Editing a nanobody against a Verrucomicrobiae haloacid dehalogenase

Target, the haloacid dehalogenase (possibly one domain of it): MRRVTDDHRAKFQRGLALYDLDGTLIAWDTQVLLCDHVLKREGWRRAYLLFFAAFLPAAKILGAEGMKRVFLSYLWRVDRRQLEVWVNELVAEFFPLRCYPAMLEMLQRDRDAGHLTVLASASPEFYVREVGRVLGFDLACGTPVEMGESMPLLPDLVNHKGEEKVRRLSEILGAPPEGIWPNSHGYSDSSADLPMLACCERNTLVNPSQVLTAIGEEKGWEIVRPGKPWQGKAGHLVEVARRITGFGGSSAPG

Starting nanobody: QVQLQESGGGLVQAGGSLRLSCAASRSSFKIYVMNWYRQPPGMQRELVATIYDNDGALYADSVKGRFTISRDRARNTVYLQMNSLKPEDTGVYYCNARAAKEDDLFTDSYWGQGTQVTVSS

This is the structural model for those sequences.
Amino acid sequence: MRRVTDDHRAKFQRGLALYDLDGTLIAWDTQVLLCDHVLKREGWRRAYLLFFAAFLPAAKILGAEGMKRVFLSYLWRVDRRQLEVWVNELVAEFFPLRCYPAMLEMLQRDRDAGHLTVLASASPEFYVREVGRVLGFDLACGTPVEMGESMPLLPDLVNHKGEEKVRRLSEILGAPPEGIWPNSHGYSDSSADLPMLACCERNTLVNPSQVLTAIGEEKGWEIVRPGKPWQGKAGHLVEVARRITGFGGSSAPG
Amino acid sequence: QVQLQESGGGLVQAGGSLRLSCAASRSSFKIYVMNWYRQPPGMQRELVATIYDNDGALYADSVKGRFTISRDRARNTVYLQMNSLKPEDTGVYYCNARAAKEDDLFTDSYWGQGTQVTVSS
């Protein structure tokens, strides 16, 4: 492990708990939550939608990673200090109060068992780190986003997703022996995490798609379906549309 | 390094109240979560209450409505107000802090030495 105390090594030997963030610990994609937060405070940044729309015809060529860079253009010229302020505000608003209670209970059970708890997300690391700290994870990692004194228009990044997530976890924790980390438990909602889940002895799926549900049932994985704050696919699409335009609903603590 | 000092324990009659305090040392580490745990005689340590950086709180079911966790940021101190105490609340109460240095992906856990709470019937 890259930075290690004897305590972290002892936890790792007892067990490893790997949690995805978006859709797993919390119903939302936190990337759209940060977008909404920023747009409400600096409304001119909604102009990023025109920029994003201009790149839609090239979406196949750019891929998910390239389109993520274009999406992050709403942060253009935000300096590190301002970004830190907005991150702290966002995290305080949603964590832990808006997390799935069942998932917080699972996290507490892993902590009580003395397992090493890891938050591993495709979301930008600059706020995933803060989420992990607030929720009491031992380790939190996400997509590193390159920025200087301020956020560039198209920030450089390697999306922390799929095989890249496993590669980076292996860099930090060491490669899984024979492909499986001993005494490991993976938690995710997305088939994008199948590479990570394949490295775990046990897995719990959270509100999985039909495709991922079928895989989980075949493999005997646990499936949980905590309630969401929207109804159906249409409700989800409306929520996303409101958030990426800066017109998301009330975020009052609950 | 974070150092924690608990105080406020003691002997109290059932139905009484106590207020525990946990003073945290100043350090380059930011404290993100403060917890109270207790260890009843002959039993494993169990979580009692959690306070987050936004002052949100969670409680074990056995203490909901009777215990309140709170924070005084000026004194860098967390409190556990324990009301309507029962003999089963007897045990050693530990303060726990989770803290990290800037830019570290890892978060560390720090413990106080504990304070004894005894509830007589």
């Amino acid at each position: 492990m890259r930075r290690v105390t004897d305590d972290h090594r002892a936890k790792f030997q007892r067990g490893l708990a790997l949690y995805d963030l978006d859709g797993t610990l919390i119903a939302w994609d936190t990337q759209v939550l940060l977008c909404d937060h920023v747009l409400k405070r600096e409304g001119w940044r909604r102009a990023y939608l025109l920029f994003f729309a201009a790149f839609l015809p090239a979406a196949k060529i750019l891929g998910a990673e390239g389109m993520k860079r274009v999406f992050l253009s709403y942060l253009w010229r935000v300096d590190r200090r301002q970004l830190e302020v907005w991150v702290n505000e966002l995290v305080a608003e949603f964590f832990p109060l808006r997390c799935y209670p069942a998932m917080l209970e699972m996290l507490q059970r892993d902590r009580d068992a003395g397992h090493l708890t890891v938050l591993a997300s495709a979301s930008p690391e600059f706020y995933v780190r803060e989420v992990g700290r607030v929720l009491g994870f031992d380790l939190a990692c996400g997509t590193p986003v390159e920025m200087g004194e301020s956020m560039p228009l198209l920030p450089d990044l390697v999306n922390h997703k799929g095989e890249e997530k496993v590669r980076r976890l292996s860099e930090i924790l060491g490669a899984p022996p024979e492909g499986i980390w001993p005494n490991s438990h993976g938690y995710s909602d997305s088939s994008a995490d199948l590479p990570m889940l394949a490295c775990c002895e046990r897995n719990t799926l959270v509100n999985p798609s039909q495709v991922l549900t079928a895989i989980g049932e075949e493999k005997g994985w646990e499936i949980v379906r905590p309630g969401k704050p929207w109804q159906g696919k249409a409700g989800h699409l409306v929520e996303v549309a409101r958030r990426i335009t800066g017109f998301g609903g009330s975020s009052a603590p609950g | 390094q974070v150092q924690l000092q608990e105080s406020g324990g003691g002997l109290v009659q059932a139905g009484g109240s106590l207020r525990l305090s946990c003073a945290a040392s100043r350090s380059s580490f930011k404290i993100y979560v403060m917890n109270w745990y207790r260890q009843p005689p002959g039993m494993q340590r169990e979580l009692v209450a959690t306070i987050y950086d936004n002052d949100g709180a969670l409680y074990a079911d056995s203490v909901k409505g009777r215990f309140t966790i709170s924070r005084d940021r000026a004194r860098n101190t967390v409190y556990l107000q324990m009301n309507s105490l029962k003999p089963e609340d007897t045990g050693v109460y530990y303060c726990n802090a989770r803290a990290a240095k800037e830019d570290d992906l890892f978060t560390d856990s720090y413990w106080g030495q504990g304070t004894q709470v005894t509830v007589s019937s």

The site is largely helical, with a nonpolar patch at target P96 and V134, a charged stretch from R129 to R133, and exposed backbone from G136 to A140. The binder's CDR1 and CDR2 meet the patch, while CDR3 runs along that backbone and reaches target H8. Numbering is sequential along each chain, with no antibody scheme. All structures and effects come from computing and comparing interfaces, not from measurement.

The first variant combines G56F in CDR2 and D108Y in CDR3. Binder G56 has no steady contact, and D108 hydrogen-bonds to target H8. All told, this variant is predicted to bind more strongly, and it becomes the parent, the design that further edits build on. F56 rests against target P96 and L97, and Y108 against target T5 and H8. Both rings plausibly bury exposed surface, though their shares cannot be separated.

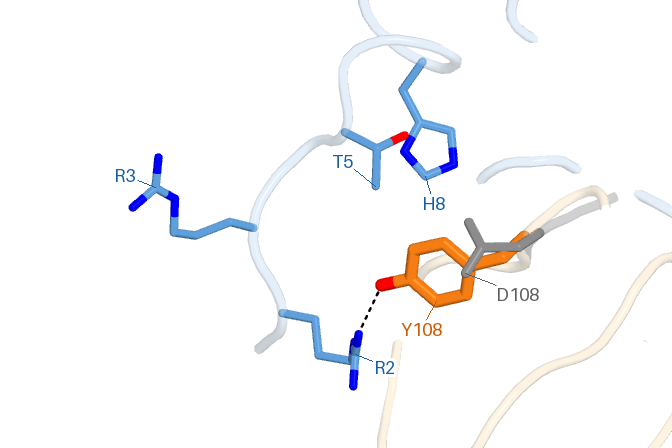
D108Y beside target R2, R3, T5 and H8, with the old side chain gray, the new one orange and target residues blue. In every panel, a dashed line is a polar contact in that particular model; some don't hold up in repeat predictions, and the text doesn't count them.

Next come D53Y, D103E and T107L. Binder D53 has no steady partner, D103 forms a salt bridge with target R129, and T107 touches target R133 and hydrogen-bonds to H8, F137 and D138. The binder with these edits is a far weaker predicted hit than the parent. It has no reliable pose, so contacts cannot identify the cause.

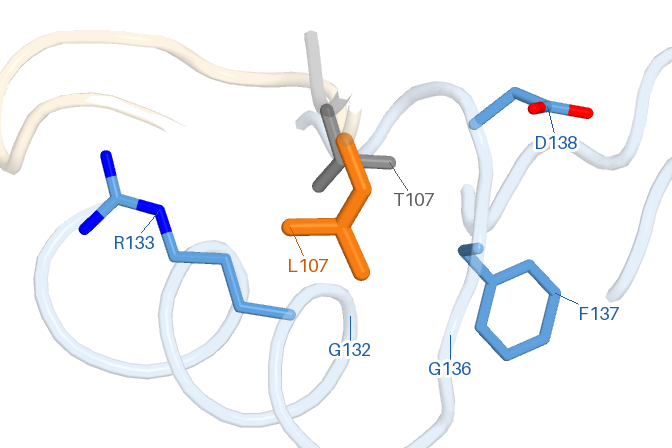
T107L overlaid on the parent's pose, near target R133, G136, F137 and D138.

Another variant carries V33I, D53Y and L105D. Binder V33, in CDR1, grazes target R133 to G136, D53 is free, and L105 lies against target E125 while pairing backbones with A140. If these edits are made, the binder is expected to bind about equally well, so the parent stays. I33 meets target L135, Y53 meets target A92 and V134, and D105 bridges to target R129. Binder D103 loses its own bridge to that arginine, and A100 and K101 lose contacts with target R133, so gains and losses may cancel.

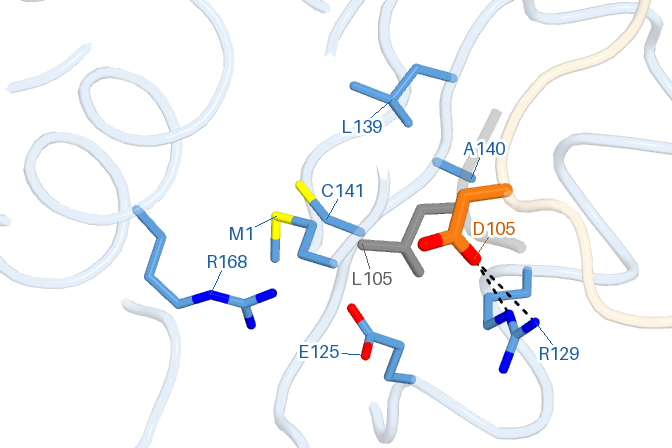
L105D among target E125, R129, L139 and A140.

E102H, D104K and F106Y all fall in CDR3. Binder E102 brushes target R133, the D104 backbone hydrogen-bonds to it, and F106 nestles among target V4, H8, L139 and I172. Compared with the parent, the trio is predicted to reduce affinity sharply. No dependable pose emerges. A lysine near arginines or a hydroxyl in a mostly nonpolar pocket could each be costly.

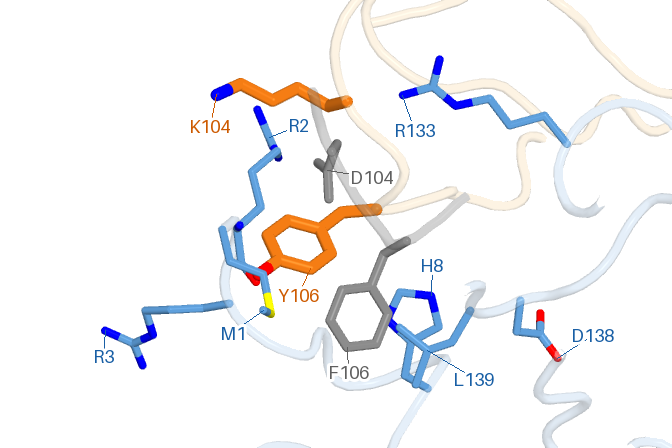
F106Y and D104K overlaid on the parent's pose, near target H8, R133, D138 and L139.

A100W, L105V and F106I alter the residues that lean on target R133, E125 and the L139 pocket, respectively. Overall, the variant is modelled to bind far more weakly. Its placement is uncertain. Tryptophan may be too bulky, or the two beta-branched side chains may fit the loop poorly.

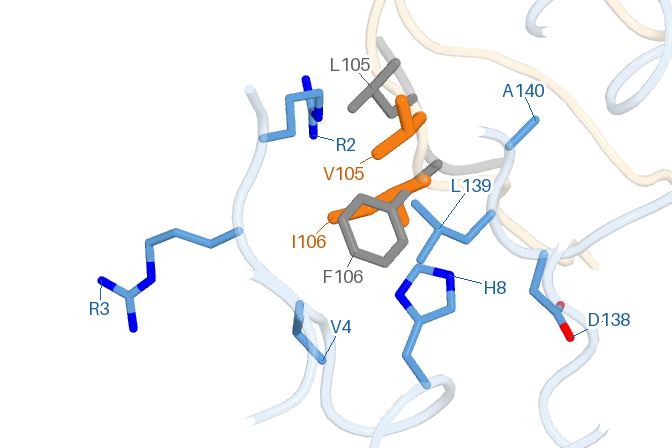
L105V and F106I overlaid on the parent's pose, near target V4, H8, L139 and A140.

K101G is paired with L105D. The binder's K101 backbone hydrogen-bonds to target R133, and L105 contacts target E125 and A140. With this pair, the binder is a much weaker computed hit than the parent. No clear pose forms. Since L105D is tolerated in an earlier combination, suspicion falls on glycine loosening CDR3, though that edit is not isolated.

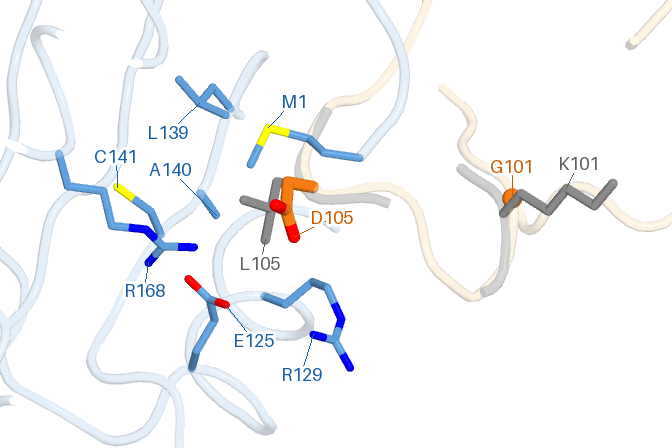
L105D and K101G overlaid on the parent's pose, near target E125, R129 and A140.

T107I, Y108D and S109A change the end of CDR3. Binder T107 pairs backbones with target D138, Y108 covers target T5 and H8, and S109 skims target D7. With these edits made, the binder is expected to bind much worse. I107 keeps the pairing and packs against target R133 and F137 to L139, while A109 stays peripheral and D108 hardly reaches target H8. Losing the tyrosine ring is a plausible contributor.

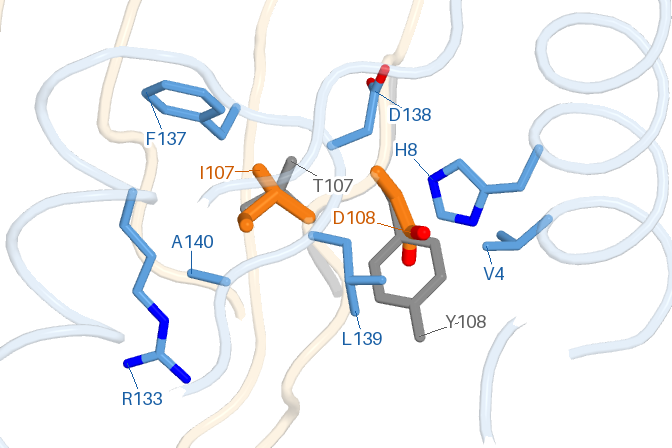
T107I and Y108D with target H8, R133, F137, D138 and L139.

The next set is A100Y, D103E and D104Q. Binder A100 and the D104 backbone contact target R133, while D103 pairs with target R129. Relative to the parent, these edits are predicted to lower affinity greatly. The variant cannot be placed with confidence. A large ring at binder position 100 may crowd the loop, but the other edits are also suspects.

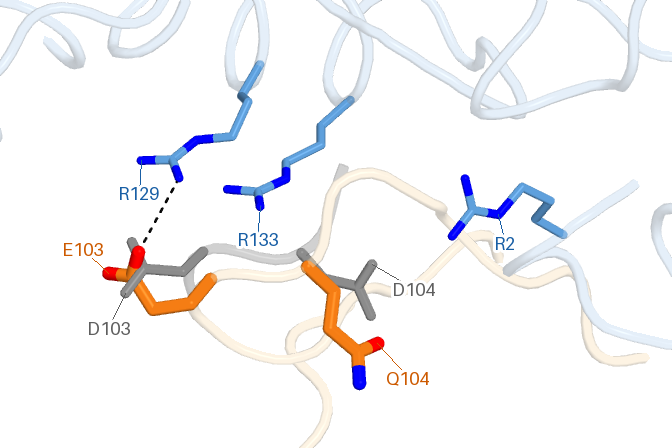
D104Q and D103E with target R2, R129 and R133.

F56W, Y108F and S109Y follow. Binder F56 sits on target P96 and L97, Y108 on target T5 and H8, and S109 just reaches target D7. Taken together, the variant binds far more weakly in the prediction. Without a trustworthy pose the cause is unclear, but aromatic character alone is evidently no guarantee of fit.

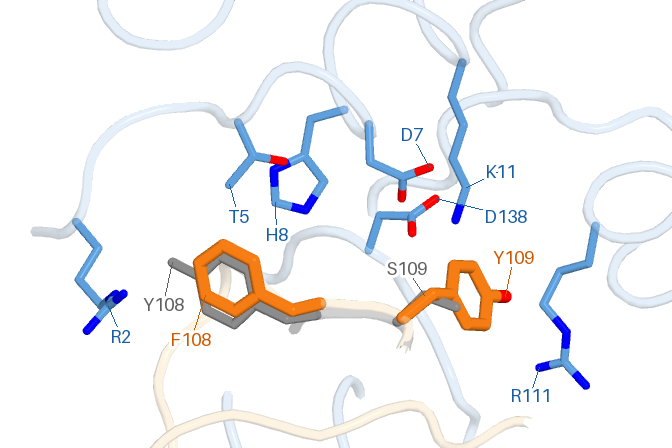
Y108F and S109Y overlaid on the parent's pose, near target T5, D7, H8 and K11.

Y52F comes with D104Q and Y108N. Binder Y52, in CDR2, touches target P96 and L135 and hydrogen-bonds to R111. The D104 backbone holds target R133, and Y108 covers target T5 and H8. This binder is predicted to be a far weaker hit than the parent. Its pose is unresolved, and removing either the Y52 hydroxyl or the Y108 ring might be responsible.

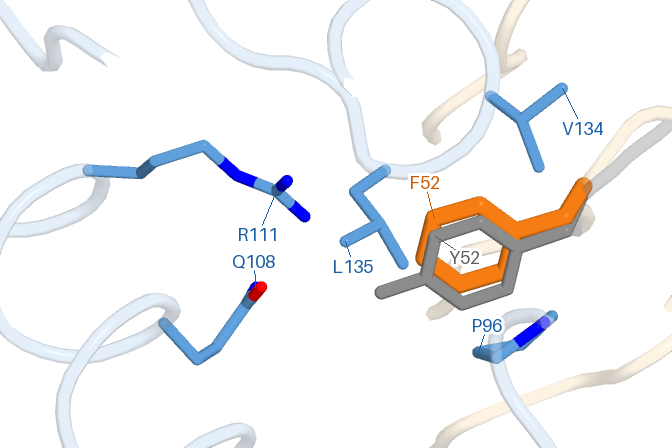
Y52F overlaid on the parent's pose, near target P96, R111 and L135.

Y52R and F106G replace two binder rings, one on target P96 and L135, the other in the target's L139 pocket. If both edits are made, predicted binding is far worse. No convincing pose appears. Glycine would presumably leave the pocket empty, and arginine would bring like charge toward target R111.

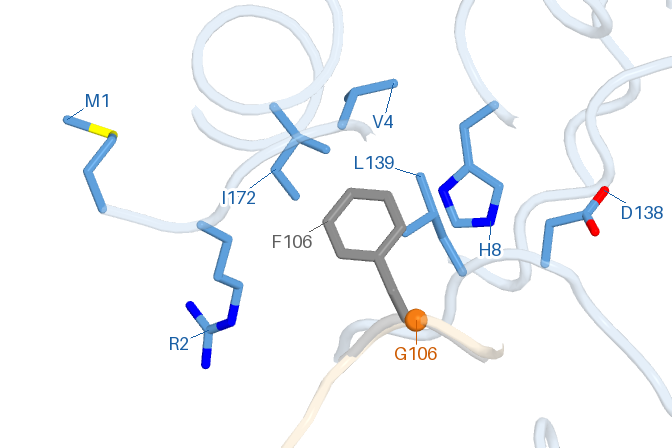
F106G with target V4, H8, L139 and I172.

D53Y and L105D are now combined with L58R. Binder D53 and L58, both in CDR2, lack steady contacts, and L105 touches target E125 and A140. Compared with the parent, this set is predicted to enhance affinity, and all three edits carry forward. Y53 packs against target V91, A92 and V134 and hydrogen-bonds to the backbone of the first two. R58 lies on target L104. D105 bonds to the target R2 backbone and takes over the bridge to target R129 from binder D103. The earlier tied variant has V33I instead of L58R, suggesting that adding R58, keeping V33, or both make the difference.

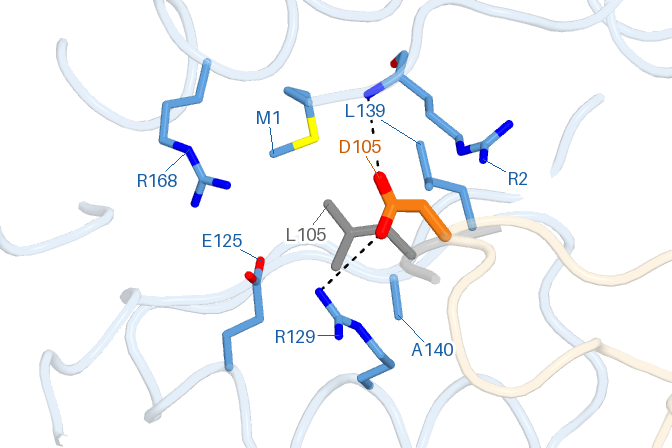
L105D with target R2, E125, R129 and A140.

On this parent come A57T, T107L and S109D. Binder A57 has no steady contact, T107 lies along target H8, R133, F137 and D138, and S109 now grazes target K11. All told, the variant is computed to bind more strongly, and it becomes the parent. T57 still has no steady partner. L107 gives up a hydrogen bond to target F137 but keeps its backbone bonds and packs more broadly. D109 forms a salt bridge with target K11, despite lying near the target's acidic D138. The packing, the charge pair or both may explain the gain.

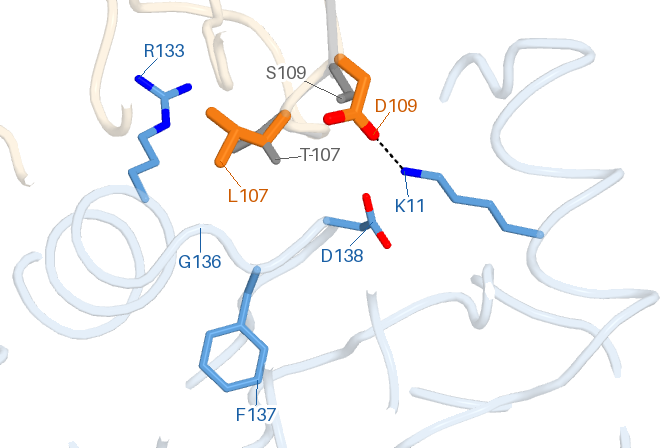
T107L and S109D with target K11, R133, G136, F137 and D138.

R58K, K101Y and D103Y are made together. Binder R58 rests on target L104, the K101 backbone bonds to target R133, and D103 only brushes target R129 and R133. The resulting binder is a far weaker predicted hit than the parent, which stays. No reliable pose is available to explain this, though two new rings might distort CDR3.

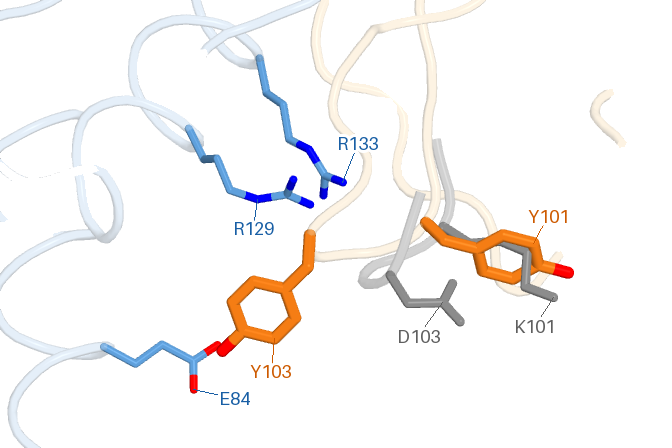
D103Y and K101Y overlaid on the parent's pose, near target E84, R129 and R133.

The best design carries D53Y, G56F, A57T, L58R, L105D, T107L, D108Y and S109D. It has a confidently modelled interface and is predicted to bind far better than the start.

Final sequence: QVQLQESGGGLVQAGGSLRLSCAASRSSFKIYVMNWYRQPPGMQRELVATIYYNDFTRYADSVKGRFTISRDRARNTVYLQMNSLKPEDTGVYYCNARAAKEDDDFLYDYWGQGTQVTVSS

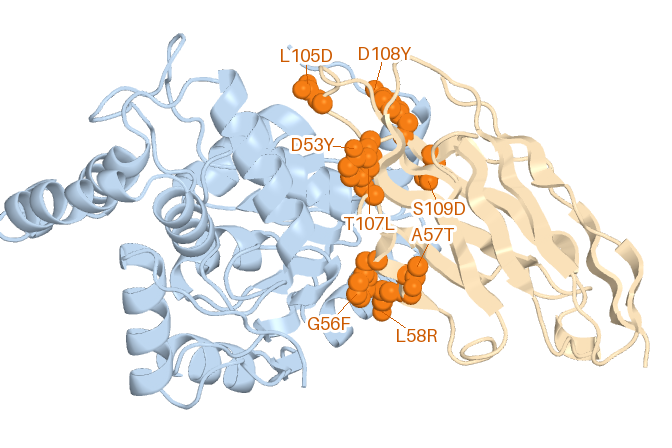
The final complex, with the target pale blue, the binder pale orange and side chains that differ from the start as orange spheres.

Although no edit is tested alone, the predictions favor rings on the target's nonpolar surfaces: binder Y52 and F56 around target P96, F106 in the target's L139 pocket, and Y108 over target T5 and H8. They favor keeping the CDR3 backbone bonded to target H8, R129, R133 and D138, with leucine suiting binder position 107 and aspartate at 109 facing target K11. Binder Y53, R58 and D105 are favored as a group, though only R58 remains among the final design's main contacts. Binder Y32, Y37, N54 and R98 supply further polar bonds.

The predictions disfavor combinations that replace those four rings, put bulky aromatics at binder position 100, or change K101, D103 or D104. Some of these loop residues bond to the target through their backbone, so their side chains may matter chiefly for the shape of CDR3.